Designing a nanobody against an acylphosphatase

An arginine on one of the target's strands gives this site its most distinctive feature: a long, positively charged side chain beside a patch of methionine, valine and leucine. The target is an acylphosphatase from Synergistota, and the binder is a nanobody, a single antibody domain. Every structure and binding verdict here comes from prediction, with nothing measured.

The target sequence: MTLIRKRFLVMGTVQGVGFRHFAARMAMKFGVTGWVRNLPDGAVEVHAQGEREAMDKMEQWLRKGPSSATVTRLVVLETPLKDGESSFAIRHH

The starting nanobody: DVQLVESGGGLVQPGGSLRLSCAASESIAGIKVMAWYRQGPGEQRELVAVIADDGFTWYADSVKGRFTISRDNAKNMVYLLMSNLRPEDTAVYYCNRGDLEPWGQGTQVTVSS

Predicted starting complex, target first:
Amino acid sequence: MTLIRKRFLVMGTVQGVGFRHFAARMAMKFGVTGWVRNLPDGAVEVHAQGEREAMDKMEQWLRKGPSSATVTRLVVLETPLKDGESSFAIRHH
Amino acid sequence: DVQLVESGGGLVQPGGSLRLSCAASESIAGIKVMAWYRQGPGEQRELVAVIADDGFTWYADSVKGRFTISRDNAKNMVYLLMSNLRPEDTAVYYCNRGDLEPWGQGTQVTVSS
């Protein structure tokens, strides 16, 4: 019922390991909308929106990542909601 | 609610330096993340730098190597030292404990030749 939105900065060995594709699959599984991209510094940036329970599952997954990744830090920032967001996309620069 | 007041902005020439300050009305020692944002003319507010309570820092690529965020928990202050400023750094700068309401008034930084 009540949506929340967060921005995540995911650090570690997280690029080149399928992280973005796994994040999109998990977002679909949990019912989370938003998007993911690689940052130039080697981090992965995730914007995610959903109900509290779904967002907790997404955050918990992001702290670990897929088995191919090593997540060393997750920075979490609450953000304003985005109206009309209905999917989770992989963005490329 | 913690009130945050930004200061230290001004007009500088390209290549110049400024130190922005963020004064908190209450202790920041228990606040996990403090951040600086900026909003240029006609632009969305963007995240510039982050400092966590354990000293971890992160910087947007556009400012990396030129800006330094710091916090002084004893003084309830967060700082942004800006060096080698460029015209594209012109913006109102805000500090926040995330991307949360309410926002302060911000402090204007103008870089022009």
């Amino acid at each position: 019922m009540t949506l929340i939105r967060k921005r995540f900065l995911v650090m570690g060995t997280v690029q080149g390991v399928g992280f973005r594709h796994f994040a999109a699959r998990m977002a679909m599984k949990f019912g989370v909308t938003g998007w993911v991209r690689n940052l130039p510094d080697g981090a992965v940036e995730v914007h995610a929106q959903g109900e509290r329970e779904a967002m907790d599952k997404m955050e918990q997954w992001l702290r670990k990542g897929p088995s191919s990744a090593t997540v060393t830090r997750l920075v979490v920032l609450e953000t304003p909601l985005k109206d009309g967001e209905s999917s989770f996309a992989i963005r490329h620069h | 609610d913690v009130q945050l007041v930004e200061s230290g902005g001004g007009l500088v020439q390209p290549g110049g330096s400024l130190r922005l300050s963020c004064a908190a009305s209450e202790s920041i020692a228990g606040i996990k993340v403090m951040a600086w944002y900026r909003q240029g003319p006609g632009e969305q507010r963007e995240l510039v730098a982050v400092i966590a309570d354990d000293g971890f820092t992160w910087y947007a690529d556009s400012v990396k190597g030129r800006f330094t965020i710091s916090r002084d928990n004893a003084k309830n202050m967060v700082y942004l030292l800006m060096s080698n400023l460029r015209p594209e750094d012109t913006a109102v700068y805000y500090c926040n404990r995330g991307d949360l309401e309410p926002w302060g008034q911000g402090t204007q930084v103008t870089v022009s030749s």

Numbering runs sequentially along each chain, without an antibody scheme. That arginine is the target's R73, and at the start it forms a salt bridge with D54 in the binder's CDR2 loop. Also in CDR2, F56 rests against the target's M11, R73 and V75, while W58 covers L9 and M11 and hydrogen-bonds to D41. In the binder's CDR3, D99 makes a backbone-to-backbone hydrogen bond with the target's E78, and L100 leans on the same residue. From the framework, L47 meets the target's R7 and L77, and D61 meets P40.

Every edit is to the binder. Each candidate is built from, and compared with, the best design so far, called the parent sequence.

What happens with D54->N in CDR2 and G98->R in CDR3? The candidate scores far below the parent sequence, and the model cannot place it reliably. Asparagine removes the charge that paired with the target's R73, while arginine adds bulk where glycine only grazed L77 and E78. Either could be responsible.

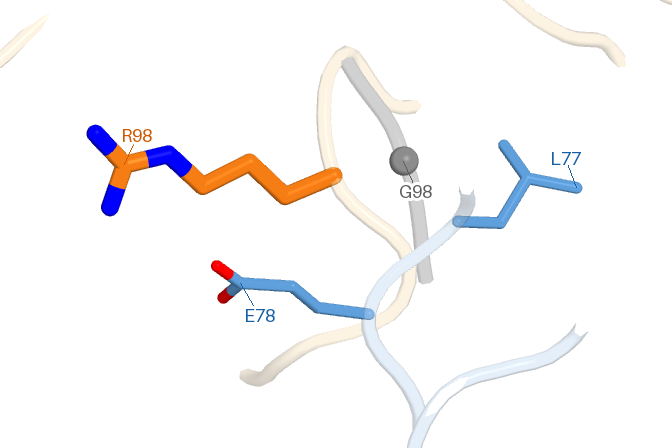
G98->R near the target's L77 and E78, overlaid on the parent's pose, with the old side chain gray, the new one orange and target residues blue. The close-ups each come from a single predicted structure, whose polar contacts are dashed; the description keeps to bonds found in a majority of the models.

How does F56->W fare? It is far less likely to bind, by the model, which finds no dependable pose. Phenylalanine lay against the target's M11, R73 and V75. Tryptophan is also aromatic, but its larger double ring may not fit the same space.

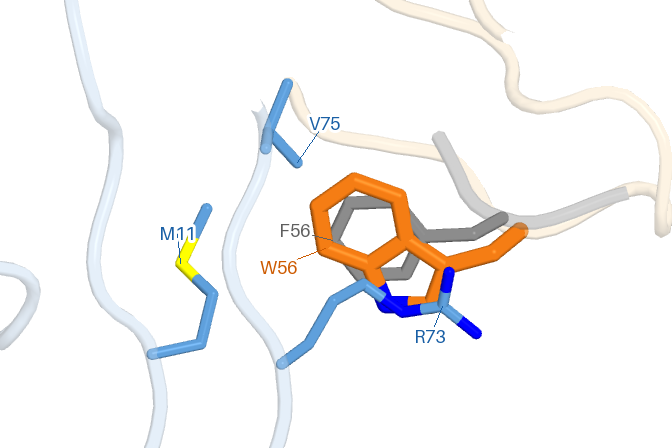
F56->W with the target's M11, R73 and V75.

What about V50->E with D54->L, both in CDR2? The pair scores far below the parent sequence, with no trustworthy placement. A charge replaces the valine that brushed the target's nonpolar V75, and a hydrocarbon replaces the salt-bridge partner of R73. Both look like chemical mismatches, though their effects cannot be separated.

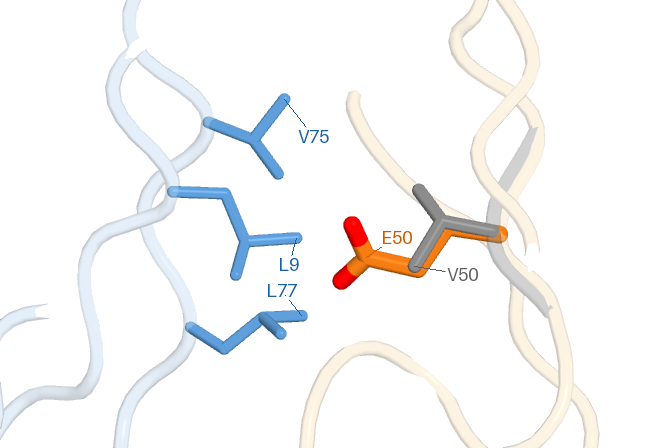
V50->E overlaid on the parent's pose, near the target's L9, V75 and L77.

What do M34->L in CDR1 and A52->Q in CDR2 do together? This candidate scores far above the parent sequence and replaces it, so both edits carry forward. Alanine hardly reached the target's R73, whereas the longer, polar glutamine hydrogen-bonds to it. Position 34 has no consistent target contact before or after. The new bond is the visible explanation, but leucine could be helping indirectly.

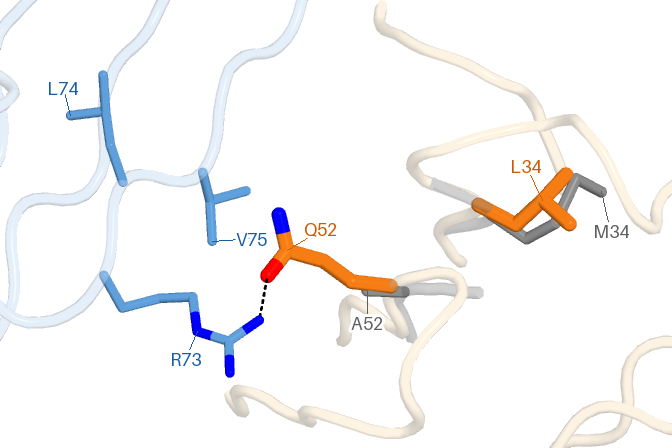
A52->Q and M34->L, shown with the target's R73, L74 and V75.

How does CDR3 respond to L100->N? Predicted binding falls, and the parent sequence stays. Asparagine lies against the target's E78 just as leucine did, so the contacts do not explain the drop. Leucine's larger nonpolar surface may cover this spot better.

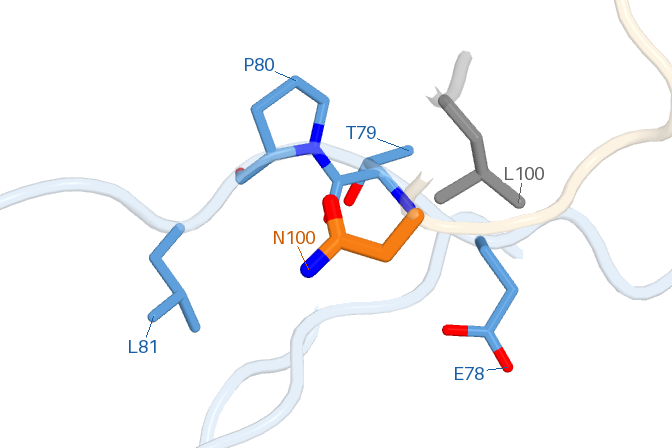
L100->N beside the target's E78, T79, P80 and L81.

What comes of F56->H with L100->Q? The candidate lands far below the parent sequence. Histidine touches and hydrogen-bonds to the target's R73 but gives up M11 and V75, while glutamine keeps the E78 contact and adds a hydrogen bond. The binder's D99 gains a salt bridge to the target's R7 and loses its backbone bond to E78. The new polar contacts apparently do not repay those losses.

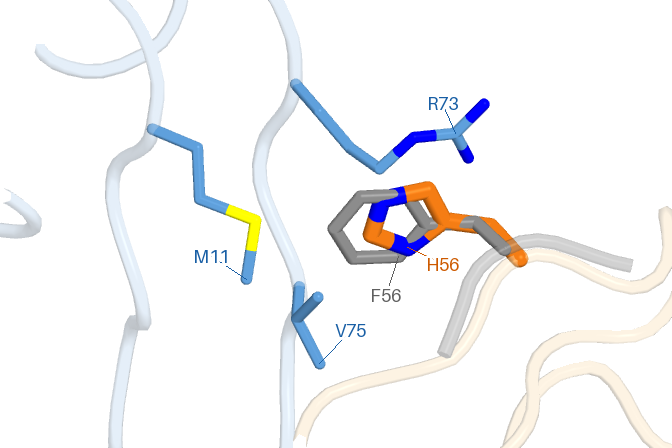
F56->H with the target's M11, R73 and V75.

Does V50->L make a difference? It scores about level with the parent sequence and is not carried forward. Valine only skimmed the target's V75 and L77, and leucine settles against V75. Either nonpolar side chain seems acceptable here, with no evident reward for the closer contact.

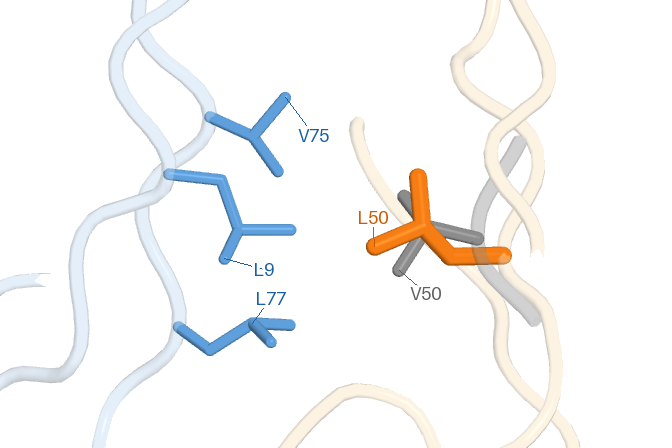
V50->L near the target's L9, V75 and L77.

What follows from W58->N? By the model, the candidate is less likely to bind. Asparagine still reaches the target's M11 but loses both the L9 contact and the hydrogen bond to D41, and the binder's D99 slips off the target's P80. Tryptophan probably suits this spot because it offers a broad nonpolar face and a hydrogen-bond donor in one side chain.

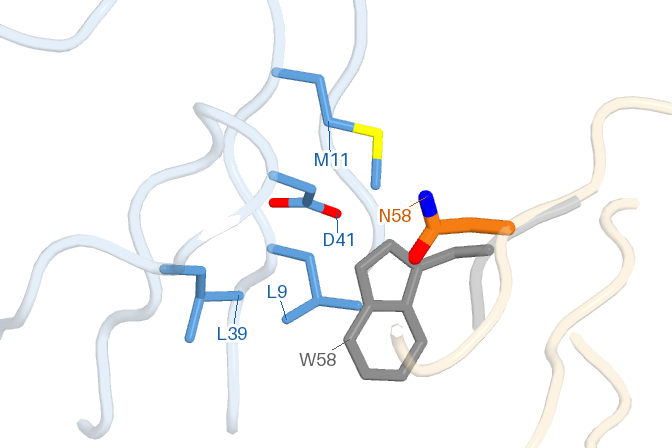
W58->N with the target's L9, M11, L39 and D41.

Where do D54->Y and D99->P leave the design? They leave it far below the parent sequence, without a reliable pose. Tyrosine cannot form a salt bridge with the target's R73. Proline restricts the backbone and has no amide hydrogen, which could disturb the pairing with E78 and the contacts with T79 and P80. Neither edit can be singled out.

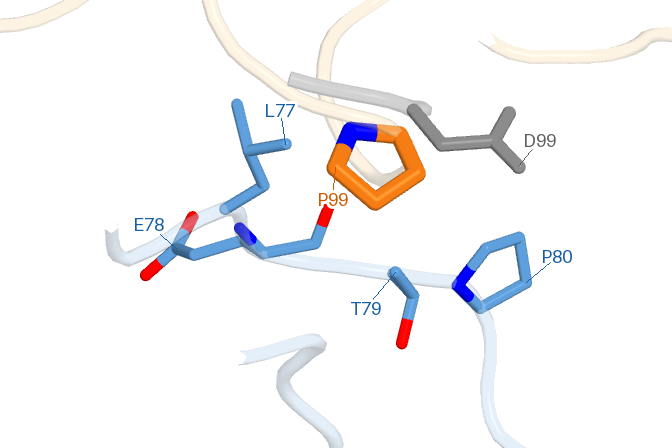
D99->P overlaid on the parent's pose, beside the target's L77, E78, T79 and P80.

How do Q52->K and F56->Y play out? Predicted binding drops sharply, and the model settles on no clear arrangement. Lysine puts a positive charge where glutamine hydrogen-bonded to the target's positive R73. Tyrosine adds a hydroxyl to the ring that met M11, R73 and V75. Repulsion, crowding or both could be at work.

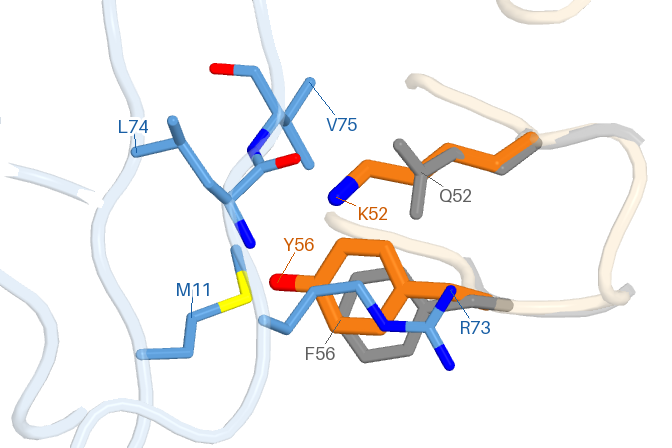
F56->Y and Q52->K overlaid on the parent's pose, with the target's M11, R73, L74 and V75.

What is the effect of F56->L with D99->G? The result scores far below the parent sequence. Leucine keeps only R73 of phenylalanine's three target partners, suggesting that being nonpolar is not enough. Glycine just grazes the target's E78, and the backbone bond passes to the binder's G98. In CDR1, V33 also loses the target's L77, so the changes spread across the interface.

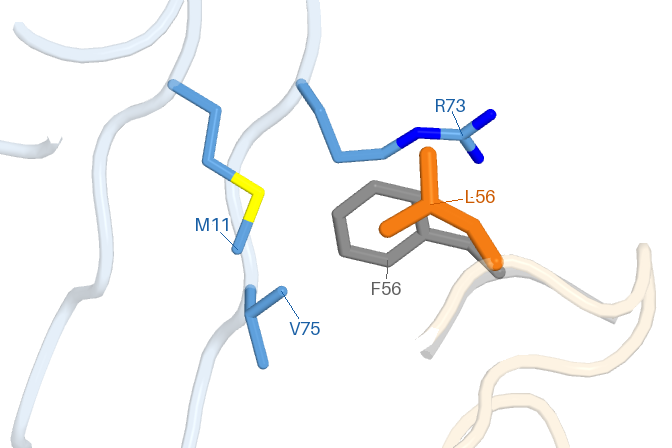
F56->L with the target's M11, R73 and V75.

And D54->S together with D99->N? This candidate is much less likely to bind, according to the model. The salt bridge to the target's R73 becomes a hydrogen bond from serine, and N99 only brushes E78, T79 and P80. The binder's G98 takes over the backbone bond to E78, and Q52 gains one to the target's L74 backbone. Those bonds seem not to make up for removing two negative charges.

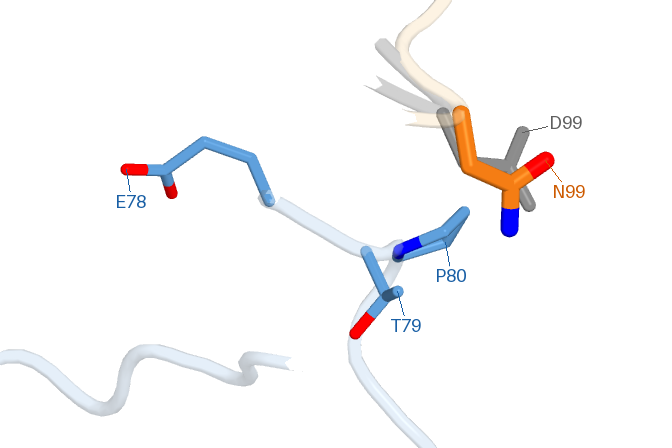
D99->N beside the target's E78, T79 and P80.

What does the model make of F56->E with D99->L? It scores the pair far below the parent sequence and offers no convincing pose. Glutamate might complement the target's R73, but it is a poor chemical match for M11 and V75. Leucine replaces the acid that lay along E78, T79 and P80. The share of each edit is unknown.

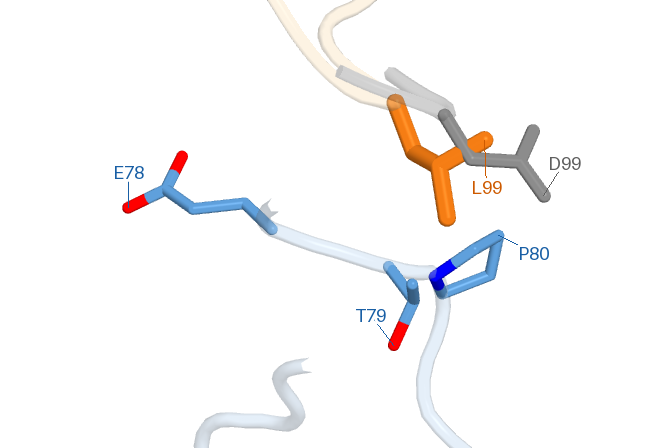
D99->L overlaid on the parent's pose, beside the target's E78, T79 and P80.

How does F56->N do by itself? It falls far below the parent sequence. Like histidine, asparagine touches and hydrogen-bonds to the target's R73 while abandoning M11 and V75. With no second edit involved, this suggests that a hydrogen bond cannot substitute for a ring spanning all three residues.

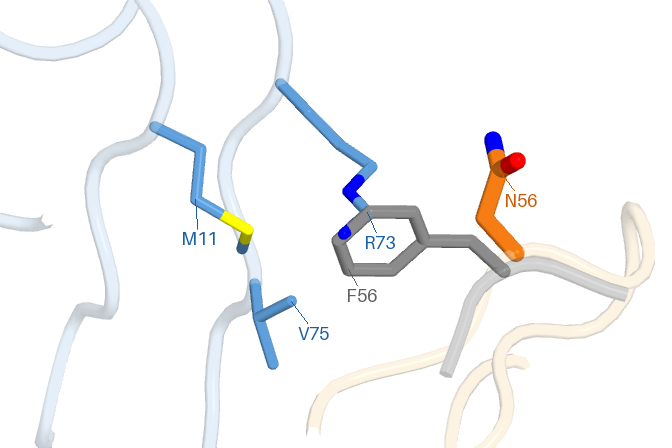
F56->N with the target's M11, R73 and V75.

What does G98->H bring to CDR3? The candidate scores above the parent sequence and takes its place. Glycine made only glancing contact with the target's L77 and E78, while histidine rests against E78. The binder's D99 loses its contact with the target's P80, but the added surface at position 98 plausibly outweighs that.

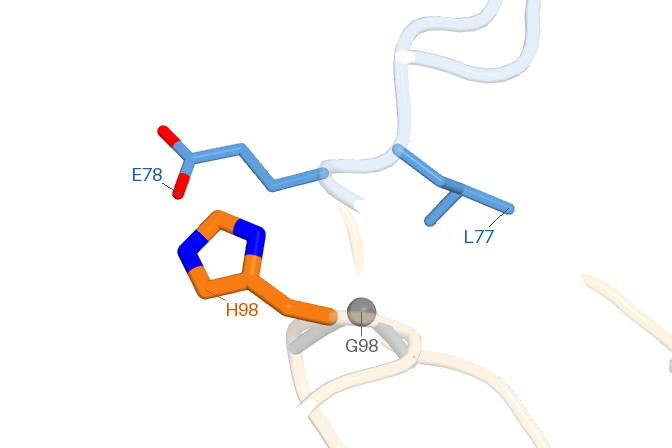
G98->H beside the target's L77 and E78.

What happens when D54->H accompanies L100->Y? Binding becomes far less likely, by the model, and the pose is uncertain. Histidine removes the negative charge facing the target's R73. Tyrosine puts a bulky ring where leucine now fits along E78, T79 and P80. Either change could unseat the binder.

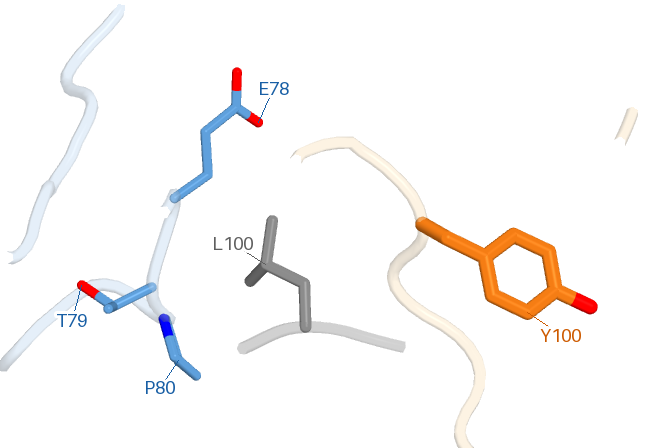
L100->Y overlaid on the parent's pose, beside the target's E78, T79 and P80.

How about H98->N with D99->E? The pair scores above the parent sequence, and both edits carry forward. Asparagine keeps the contact with the target's E78. Glutamate, one carbon longer than aspartate, adds a salt bridge to R7 while preserving the E78 backbone bond and the T79 contact. The earlier F56->H, L100->Q candidate gained an R7 bridge but lost that backbone bond. Holding both may be the advantage here, although neither edit is tested alone.

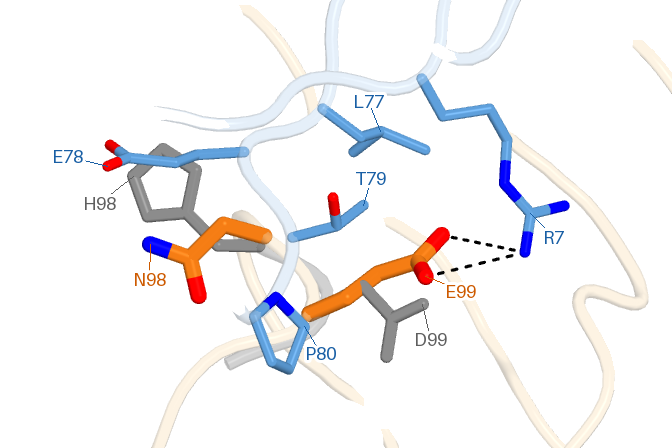
D99->E and H98->N with the target's R7, L77, E78, T79 and P80.

What does D54->N do on its own? It scores below the parent sequence, which is retained. The salt bridge disappears, asparagine makes no lasting target contact, and the binder's Q52 also loses its hydrogen bond to the target's R73. Since asparagine is nearly the same shape as aspartate, the charge probably matters, perhaps by holding the arginine where Q52 can reach it.

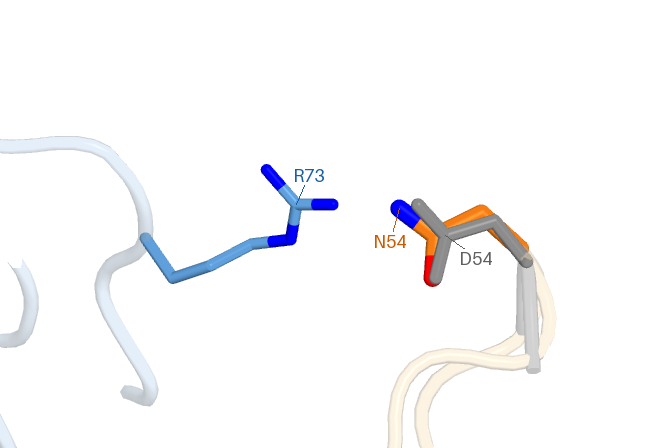
D54->N with the target's R73.

The best design overall carries M34->L, A52->Q, G98->N (by way of histidine) and D99->E. It scores far above the starting nanobody, and its interface is predicted with confidence.

The final sequence: DVQLVESGGGLVQPGGSLRLSCAASESIAGIKVLAWYRQGPGEQRELVAVIQDDGFTWYADSVKGRFTISRDNAKNMVYLLMSNLRPEDTAVYYCNRNELEPWGQGTQVTVSS

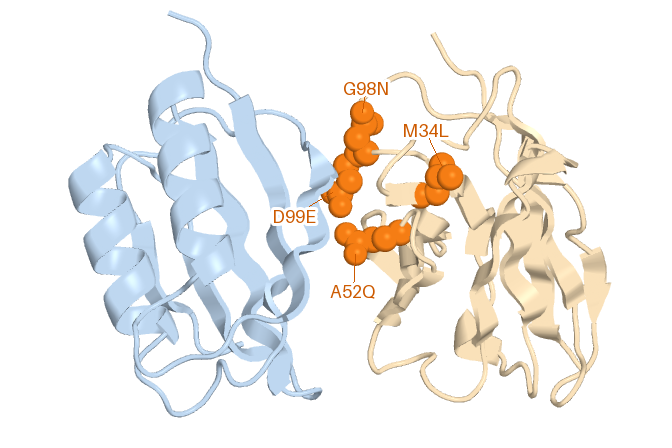
The whole final complex, with the target pale blue, the binder pale orange and side chains that differ from the start as orange spheres.

Around the target's R73, the predictions favor three complementary binder residues. Aspartate at 54 supplies the negative charge, glutamine at 52 hydrogen-bonds to the arginine and the L74 backbone, and phenylalanine at 56 spans M11, R73 and V75. Nearby, they favor tryptophan at 58 for the target's L9, M11 and D41, and accept valine or leucine at 50 against V75. The binder's V33, L47 and D61 round out the modelled interface, though none is varied.

In CDR3, the predictions favor a modest polar side chain at 98 against the target's E78, glutamate at 99 reaching R7 with its backbone bond to E78 intact, and leucine at 100 along E78, T79 and P80. They argue against removing the acids at 54 and 99, replacing F56, or shrinking W58 or L100 to asparagine. On this target, the model favors new polar contacts when the existing nonpolar contacts and backbone pairing stay in place.